# Mutating an antibody Fv against a J517_1871 family lipoprotein

The target was a J517_1871 family lipoprotein from *Alcaligenes faecalis*, possibly a single domain of it.

Target sequence: MRIFGALVVTAALSGCASPLDDMLNNRYAEVVPVAPSADIVGTWTGTAGPYLMTIQINADGRGVSCWSFLEKNALGSTKYSNGRLYFQDGASYELKRSGDKLLGDSGYTGAKVVVFVPDGNLIEASPYCKNNMS

Starting Fv, numbered sequentially along each of its heavy and light chains: VH: EVQLVQSGGDLVQPGGSLRLSCAVSGFTISSYAMTWVRQAPGRGLEWVSLIIPGDITNYADSVKGRFTISRDNSKNTLYLQMNSLRVEDTAVYYCARDLYNFFPRGAFAYWGQGTLVTVSS VL: DIQMTQSPSALSASVGDRVTITCQASQDVDDLLNWYQQKPGKAPKLLIYDADTLHTGVPSRFSGGGSGTDFTFTISSLQPEDIATYYCHQVTRRSITFGQGTKVELK

The two are predicted to dock like this:
Amino acid sequence: MRIFGALVVTAALSGCASPLDDMLNNRYAEVVPVAPSADIVGTWTGTAGPYLMTIQINADGRGVSCWSFLEKNALGSTKYSNGRLYFQDGASYELKRSGDKLLGDSGYTGAKVVVFVPDGNLIEASPYCKNNMS
Amino acid sequence: EVQLVQSGGDLVQPGGSLRLSCAVSGFTISSYAMTWVRQAPGRGLEWVSLIIPGDITNYADSVKGRFTISRDNSKNTLYLQMNSLRVEDTAVYYCARDLYNFFPRGAFAYWGQGTLVTVSS
Amino acid sequence: DIQMTQSPSALSASVGDRVTITCQASQDVDDLLNWYQQKPGKAPKLLIYDADTLHTGVPSRFSGGGSGTDFTFTISSLQPEDIATYYCHQVTRRSITFGQGTKVELK
């Protein structure tokens, strides 16, 4: 395999998104935030598996994420760049508007698309996330 | 092949302690949500405790403060430390693993064989 | 906690019959609902997750449906090996709970 063959192998491996690969090759620090379209800006709440997640996407492409599951909670920062929202752990969603909703697709095998609803008043957010994102 | 092999069940007196073990093979235990589910004789299933990646733990109200879920990643083994045992803790205890890593579905696809804990004076 | 109520608690049916079990959640659980089969002396076996998705290796005579608070589980043509107790199960950010179970017996 030539140098192009090495790139082909790397590209083939990169084409199979996995949570473990993203955690090990976490590129969050290198993501440069890019302003999203106005219809993505805002606060959104949705269910990611059993987790209730609230995200704030600011006009400059920076943001906040908050997770709640049972008695455990977590806050983190986010960066939006070129159609994707990146999380501090190396995960990301491809974002797409669908009617009044925002769809988040990780692309991981077996993962469901997250359906986010507008939540500017943090009504759908967990009590923890409401208190810590305002 | 995913396997969960349980041990540590016993007869104990009320107020006693017991540690259950669940030795796993075919996967890395730290990458999956692992759970304990119990079933009292002739009764239905009851969730007891959960540990997810990052060693974040959760407990049912009925056991909170008395039971501790943990795992030893070097031994690929899940534990349930049960303290201040009560007669109502008498059950078959199952360990189980979630269907997928990192993005748990909350669906327990792989189960141990179960171990009986009897709390009786 | 979210209470999960199964109906019926028990039923008797003949080989080849269509069997339907319902599960009602006290609060909206979206499609985060699973179905398990448990035979006497054995661990539960996952049949269906996400309300309607068959787990790998589960026969196609098993199916699930519903969302929100009302869910159904169906065996299209009961076989002798389907004699078991069936449990619904939900895992949401609020709680982790099982239904009380439905015992399926042969007539």
């Amino acid at each position: 395999m030539r140098i192009f063959g090495a790139l082909v192998v790397t590209a083939a491996l990169s084409g199979c998104a996995s949570p473990l690969d993203d955690m090990l090759n976490n590129r969050y620090a290198e993501v440069v935030p890019v302003a999203p379209s106005a219809d993505i800006v805002g606060t959104w709440t949705g269910t990611a598996g059993p987790y209730l997640m609230t995200i704030q996407i600011n006009a400059d492409g920076r943001g906040v994420s908050c997770w709640s599951f049972l008695e455990k909670n977590a806050l983190g920062s986010t960066k939006y760049s070129n159609g994707r929202l990146y999380f501090q752990d190396g995960a990301s969603y491809e974002l797409k508007r669908s009617g009044d909703k925002l769809l988040g697709d990780s692309g991981y095998t077996g993962a469901k698309v997250v359906v986010f609803v507008p939540d500017g008043n943090l009504i759908e957010a967990s009590p923890y996330c409401k208190n810590n994102m305002s | 092949e995913v396997q969960l092999v349980q041990s540590g069940g016993d007869l104990v007196q009320p107020g006693g302690s017991l540690r259950l073990s669940c030795a796993v093979s075919g996967f890395t235990i730290s990458s999956y949500a692992m759970t304990w589910v119990r079933q009292a004789p002739g009764r239905g299933l009851e969730w007891v405790s959960l540990i997810i990646p990052g060693d974040i733990t959760n407990y049912a109200d009925s056991v909170k403060g008395r039971f501790t879920i943990s795992r030893d990643n070097s031994k690929n083994t899940l534990y349930l430390q049960m303290n201040s045992l009560r007669v109502e803790d008498t059950a078959v205890y199952y360990c189980a693993r979630d269907l997928y890593n990192f993005f748990p579905r909350g669906a327990f696809a792989y189960w141990g064989q179960g171990t009986l804990v009897t709390v009786s004076s | 906690d979210i209470q999960m109520t199964q109906s019926p608690s028990a039923l008797s049916a003949s080989v080849g019959d269509r069997v339907t079990i319902t599960c009602q959640a006290s609060q909206d659980v979206d499609d985060l609902l699973n179905w398990y089969q448990q035979k006497p002396g054995k661990a539960p076996k996952l049949l269906i997750y996400d309300a309607d998705t068959l787990h790998t290796g589960v026969p196609s005579r098993f199916s699930g449906g519903g969302s929100g608070t009302d869910f159904t589980f169906t065996i299209s043509s009961l076989q002798p090996e389907d004699i078991a107790t069936y449990y619904c199960h939900q895992v949401t950010r609020r709680s982790i709970t099982f239904g009380q179970g439905t015992k399926v017996e042969l007539k």

All structures and binding effects described here were computed, and none was measured at the bench.

## Mutant 1

Changing heavy leucine 50 to isoleucine, heavy tyrosine 100 to valine and light isoleucine 96 to valine gave a far poorer predicted binder than the template, the best design so far and at this point the starting Fv. The original side chains lay against target Phe69, Gly110 and Leu70, respectively. The mutant could not be placed reliably on the target. Shorter or differently branched side chains may have loosened the packing, but no single mutation could be blamed.

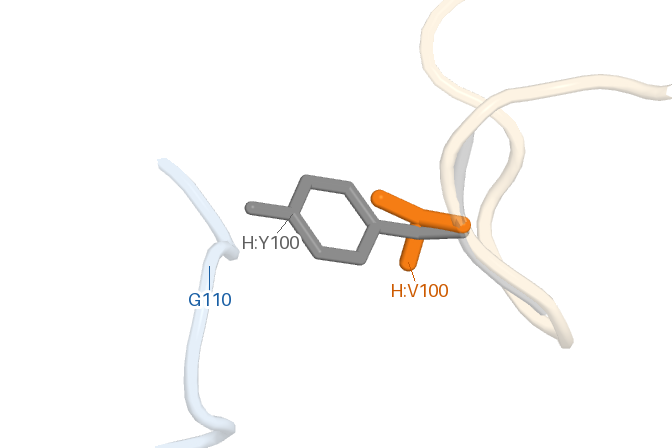
Heavy tyrosine 100 to valine near target Gly110, overlaid on the earlier pose, with the old side chain gray, the new one orange and the target blue. Here and below, any dashes link polar atoms that lie close in one sampled model; a bond that most other predictions lack is treated as absent in the text.

## Mutant 2

Light threonine 92 to phenylalanine was predicted to weaken binding sharply. This CDR-L3 threonine only grazed target Pro50, Phe69 and Leu70. With no trustworthy model of the mutant complex, one could only infer that the site was poorly suited to a bulky ring.

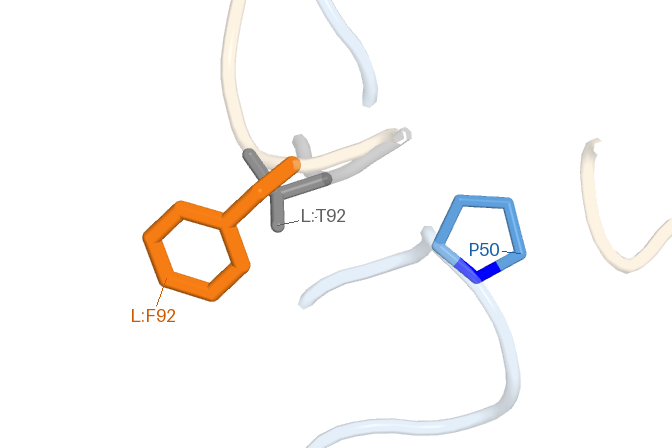
Light threonine 92 to phenylalanine near target Pro50, overlaid on the earlier pose.

## Mutant 3

With heavy isoleucine 52 to tryptophan, heavy arginine 105 to proline and light leucine 32 to isoleucine, computed binding went down steeply. In the template, heavy Ile52 touched target Tyr51, heavy Arg105 hydrogen-bonded to the backbone of target Gly110, and light Leu32 covered target Gly49. The mutant's binding mode was uncertain, and the three effects could not be separated.

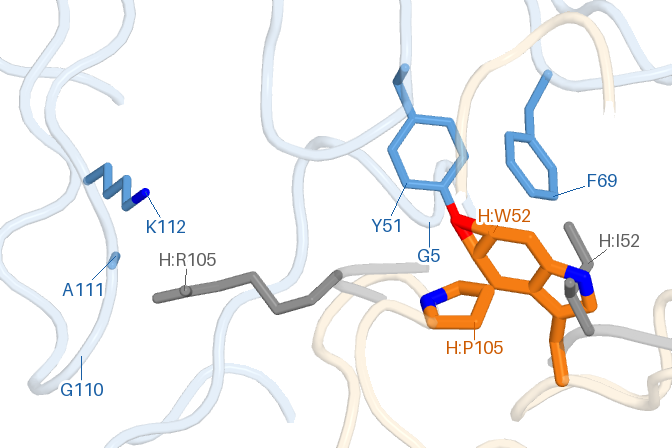
Heavy isoleucine 52 to tryptophan and arginine 105 to proline, with target Tyr51, Phe69 and Gly110.

## Mutant 4

Light valine 91 to tyrosine scored far below the template. The valine, in CDR-L3, sat against target Pro50 and Phe69, a natural setting for a compact hydrophobic group. No dependable pose emerged with tyrosine, which was probably too large.

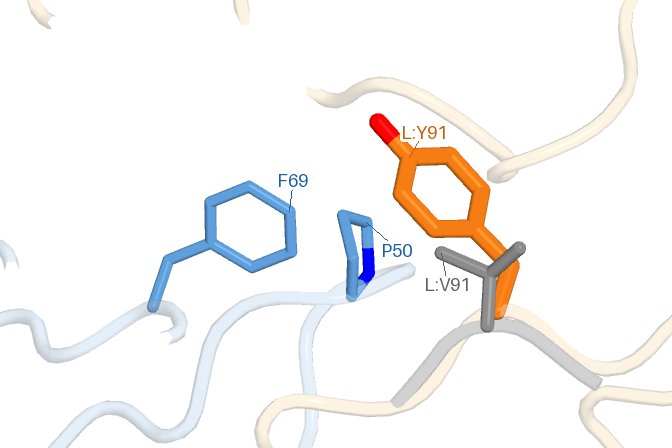
Light valine 91 to tyrosine beside target Pro50 and Phe69.

## Mutant 5

Together, heavy phenylalanine 103 to tryptophan, light aspartate 31 to serine and light isoleucine 96 to phenylalanine were expected to reduce affinity greatly. The mutations enlarged the side chains facing target Tyr108 and Leu70, and removed the charge with which light Asp31 had formed a salt bridge to target Lys112. Any of these could have contributed, and the modelled complex was too uncertain to say which.

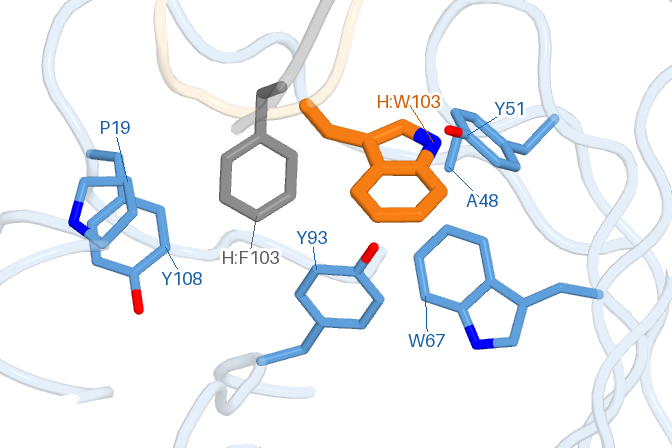
Heavy phenylalanine 103 to tryptophan near target Pro19, Tyr51 and Tyr108, overlaid on the earlier pose.

## Mutant 6

Light serine 95 to proline made a much poorer predicted binder. The serine had only a glancing contact with target Leu70, and the mutant had no well-defined pose. The contacts did not explain so large a loss, although a change in the shape of CDR-L3 might.

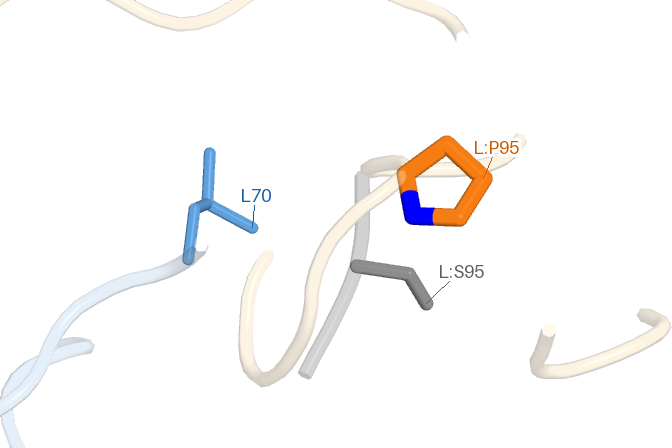
Light serine 95 to proline near target Leu70, overlaid on the earlier pose.

## Mutant 7

Light serine 95 to threonine also scored far below the template. Threonine kept the hydroxyl and added just a methyl group near target Leu70, yet the complex again could not be modelled with confidence. Proline and threonine both restrict the backbone more than serine, so this loop may have needed a small, accommodating residue.

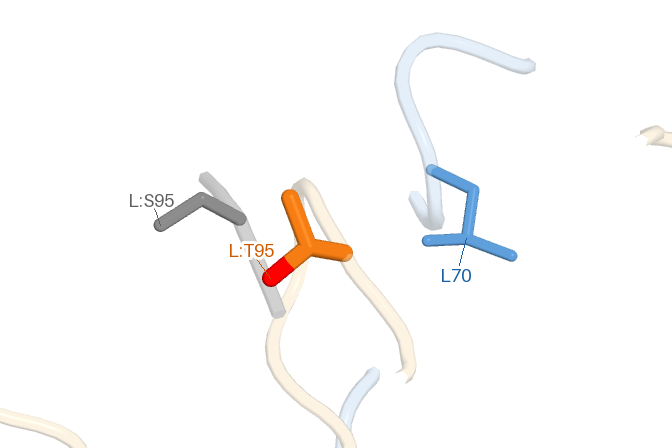
Light serine 95 to threonine beside target Leu70.

## Mutant 8

Computed binding fell a long way with heavy phenylalanine 103 to lysine. This CDR-H3 ring had rested against target Tyr108, and the lysine mutant found no convincing placement. A flexible, charged side chain was presumably a poor substitute in an aromatic contact.

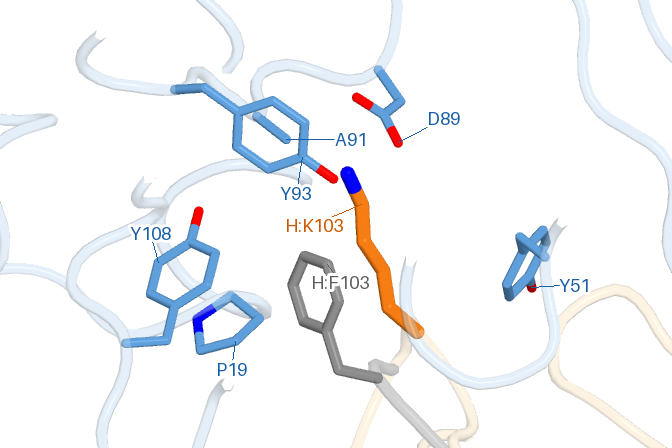
Heavy phenylalanine 103 to lysine among target Pro19, Tyr51, Asp89 and Tyr108.

## Mutant 9

Heavy proline 104 to tyrosine was predicted to strengthen binding, and this mutant became the template. The CDR-H3 proline had touched target Tyr51, whereas the tyrosine reached Pro19 and the target loop carrying Tyr108, Gly110 and Ala111. Heavy Phe103 also picked up target Phe69, and light Asp50 formed a salt bridge with target Lys112. The broad ring probably helped by covering more surface, perhaps aided by a freer backbone.

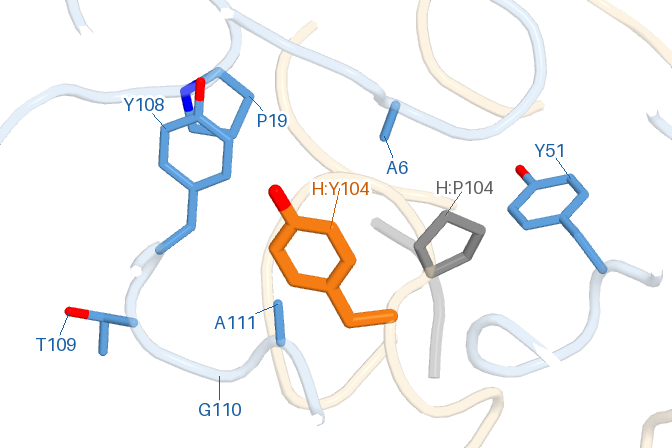
Heavy proline 104 to tyrosine with target Pro19, Tyr51, Tyr108, Gly110 and Ala111.

## Mutant 10

Combining heavy asparagine 101 to tyrosine, heavy tyrosine 104 to leucine and light threonine 92 to tyrosine was predicted to weaken binding severely. The mutant, which lacked a reliable pose, gave up the newly placed ring and added rings at two marginal contacts: heavy 101 by target Pro19, and light 92 by target Pro50, Phe69 and Leu70. The result echoed mutant 2, though it did not isolate light 92.

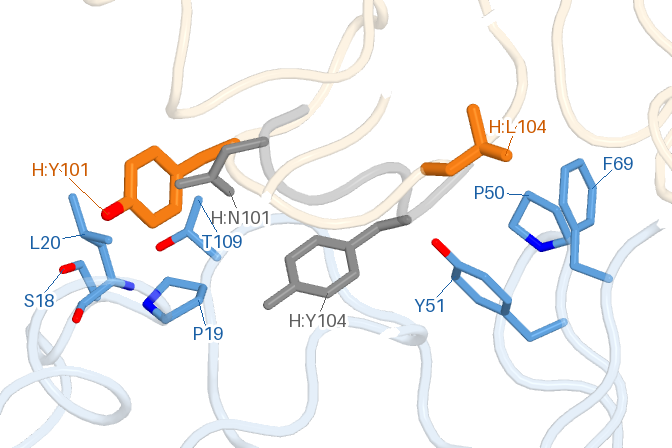
Heavy tyrosine 104 to leucine and asparagine 101 to tyrosine near target Pro19, Pro50 and Tyr51, overlaid on the earlier pose.

## Mutant 11

Heavy proline 53 to leucine gave a better predicted binder and was carried forward with heavy Tyr104. The CDR-H2 proline had made no consistent contact, but leucine reached the target's helical patch of Pro19, Leu20 and Met23. Heavy Phe102 meanwhile left target Met23 and gained target Tyr51. The likely benefit was that an idle position now covered a hydrophobic surface.

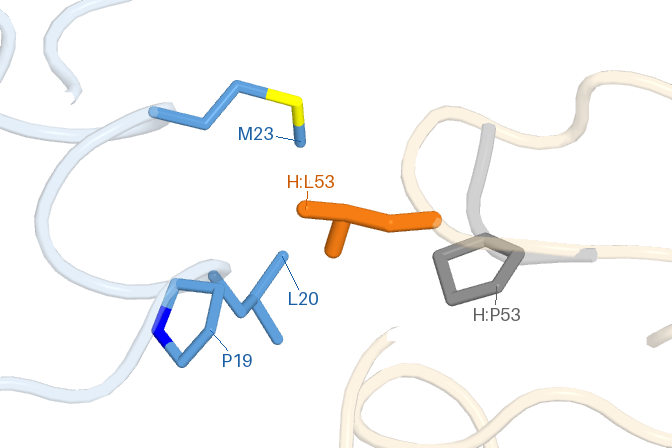
Heavy proline 53 to leucine against target Pro19, Leu20 and Met23.

## Mutant 12

The heavy-chain trio of isoleucine 52 to valine, tyrosine 100 to arginine and asparagine 101 to aspartate scored below the template. Heavy Val52 scarcely reached target Tyr51, heavy Arg100 kept target Gly110 but lost Thr109, and heavy Asp101 only brushed target Ser18 and Pro19, the proline that asparagine had lain against. Heavy Phe102 also lost a backbone hydrogen bond with target Tyr51. Thinner contact overall seemed to outweigh a new one between heavy Lys64 and target Glu71.

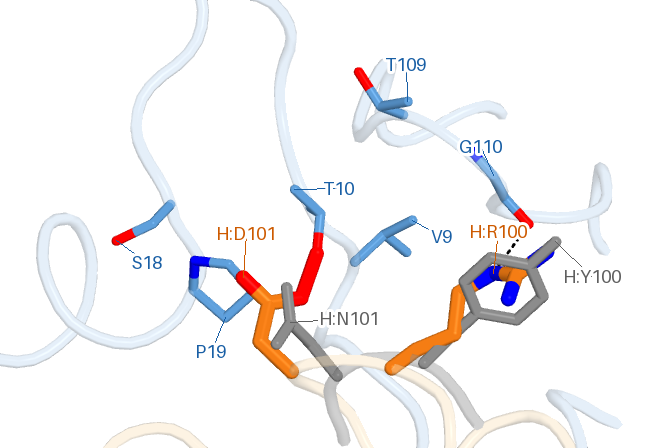
Heavy asparagine 101 to aspartate and tyrosine 100 to arginine, with target Ser18, Pro19, Thr109 and Gly110.

## Mutant 13

Light valine 91 to tyrosine, now made on the template from mutant 11, was again expected to reduce affinity drastically. The valine still nestled against target Pro50 and Phe69, and tyrosine again left the pose unresolved. The same result in two backgrounds supported a size limit here.

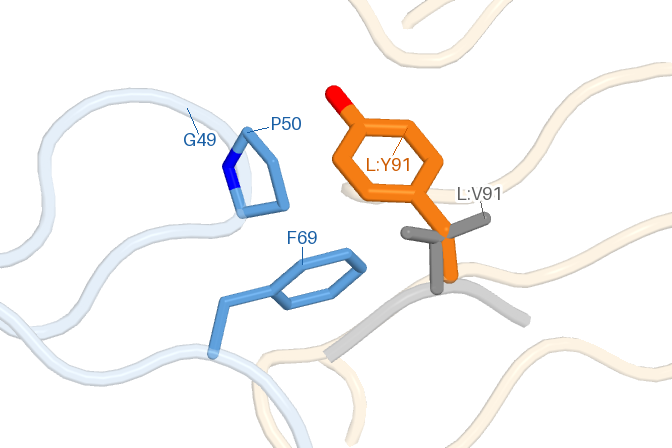
Light valine 91 to tyrosine with target Gly49, Pro50 and Phe69.

## Mutant 14

Computed binding went up with heavy isoleucine 29 to valine, heavy tyrosine 100 to phenylalanine and heavy arginine 105 to proline, and all three entered the template. Heavy 29, in CDR-H1, made no lasting target contact before or after. Heavy Phe100 kept target Gly110 but not Thr109. Heavy Arg105 had hydrogen-bonded to target Gly110 while sitting close to the like charge of target Lys112. Proline gave up both and settled against target Pro50 and Phe69.

The interface rearranged as well. Heavy Phe102 gained target Tyr108, Thr109 and Gly110, while heavy Ile52 lost target Tyr51 and heavy Ile56 lost target Trp67 and Lys72. Relief of repulsion and new nonpolar packing were plausible causes of the gain, but no mutation was tested alone. The same proline had appeared in mutant 3, so its value may have depended on its neighbours.

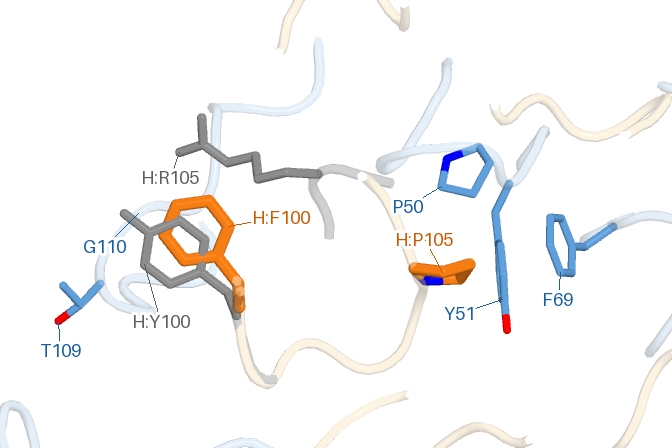
Heavy arginine 105 to proline and tyrosine 100 to phenylalanine near target Pro50, Phe69 and Gly110, with the old binder overlaid on the new pose.

## Mutant 15

Heavy tyrosine 104 to asparagine was predicted to weaken binding. In the rearranged template, the ring lay along target Ala48, Gly49, Pro50 and Tyr51, and asparagine retained only Gly49. Heavy Asn101, Phe102 and Phe103 lost target Pro19, Thr109 and Met23, respectively, although heavy Ile56 regained target Trp67 and Lys72. The small amide apparently could not replace the ring's flat surface.

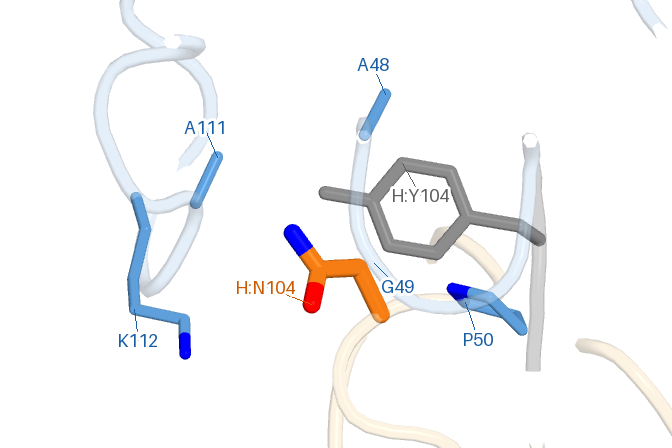
Heavy tyrosine 104 to asparagine near target Ala48, Gly49 and Pro50, with the old binder overlaid on the new pose.

## Mutant 16

Heavy tyrosine 104 to tryptophan scored below the template. Tryptophan touched the same target stretch from Ala48 to Tyr51, and heavy Lys64 gained a salt bridge to target Glu71. However, heavy Trp47, Asn101 and Phe103 lost target Leu70, Pro19 and Met23, respectively. The larger ring may have kept its own contacts by displacing other parts of the Fv.

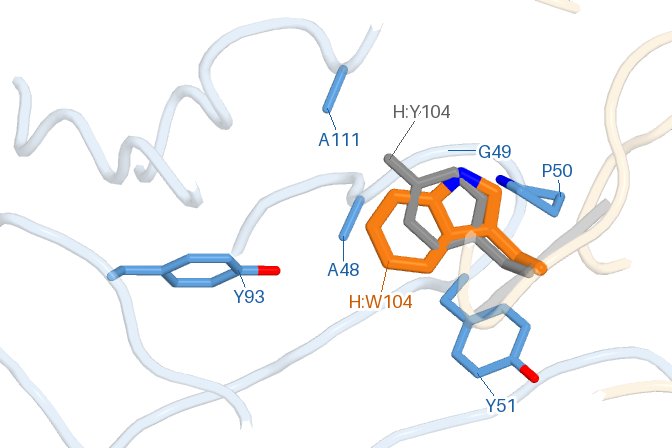
Heavy tyrosine 104 to tryptophan along target Ala48, Gly49, Pro50 and Tyr51.

## The final design

Mutant 14 was the best overall, a far better predicted binder than the starting Fv, with a confidently modelled interface. It carried heavy Val29, Leu53, Phe100, Tyr104 and Pro105, and an unchanged light chain.

Final sequence: VH: EVQLVQSGGDLVQPGGSLRLSCAVSGFTVSSYAMTWVRQAPGRGLEWVSLIILGDITNYADSVKGRFTISRDNSKNTLYLQMNSLRVEDTAVYYCARDLFNFFYPGAFAYWGQGTLVTVSS VL: DIQMTQSPSALSASVGDRVTITCQASQDVDDLLNWYQQKPGKAPKLLIYDADTLHTGVPSRFSGGGSGTDFTFTISSLQPEDIATYYCHQVTRRSITFGQGTKVELK

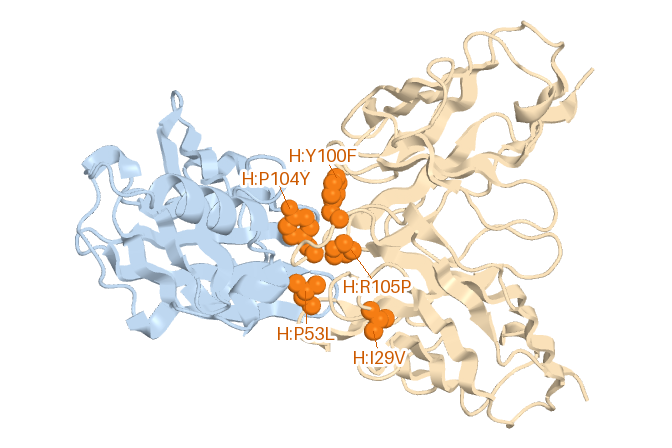
The final complex, with the target pale blue, the binder pale orange and the mutated side chains as orange spheres.

## What this target wanted

The predictions favored a largely nonpolar, aromatic CDR-H3. Heavy Phe100 and Phe102 covered the target loop around Gly110, heavy Phe103 spanned target Pro19, Met23, Ala91 and Tyr108, and heavy Pro105 met target Pro50 and Phe69. The clearest single gains came from an aliphatic leucine at heavy 53, against target Pro19 and Leu20, and from tyrosine at heavy 104, which outscored proline, asparagine and tryptophan.

Around target Pro50, Phe69 and Leu70, the models favored keeping compact light Val91, Thr92 and Ser95, alongside the hydrophobic contacts of heavy Trp47 and Leu50. Backbone hydrogen bonds tied light Arg93 to target Pro50 and Leu70, and heavy Thr57 to target Lys72. Acidic light Asp31 and Asp50 paired with target Lys112.

The predictions argued against rings at light 91 or 92, proline or threonine at light 95, and lysine at heavy 103. With less certainty, they also disfavored a positive charge beside target Lys112.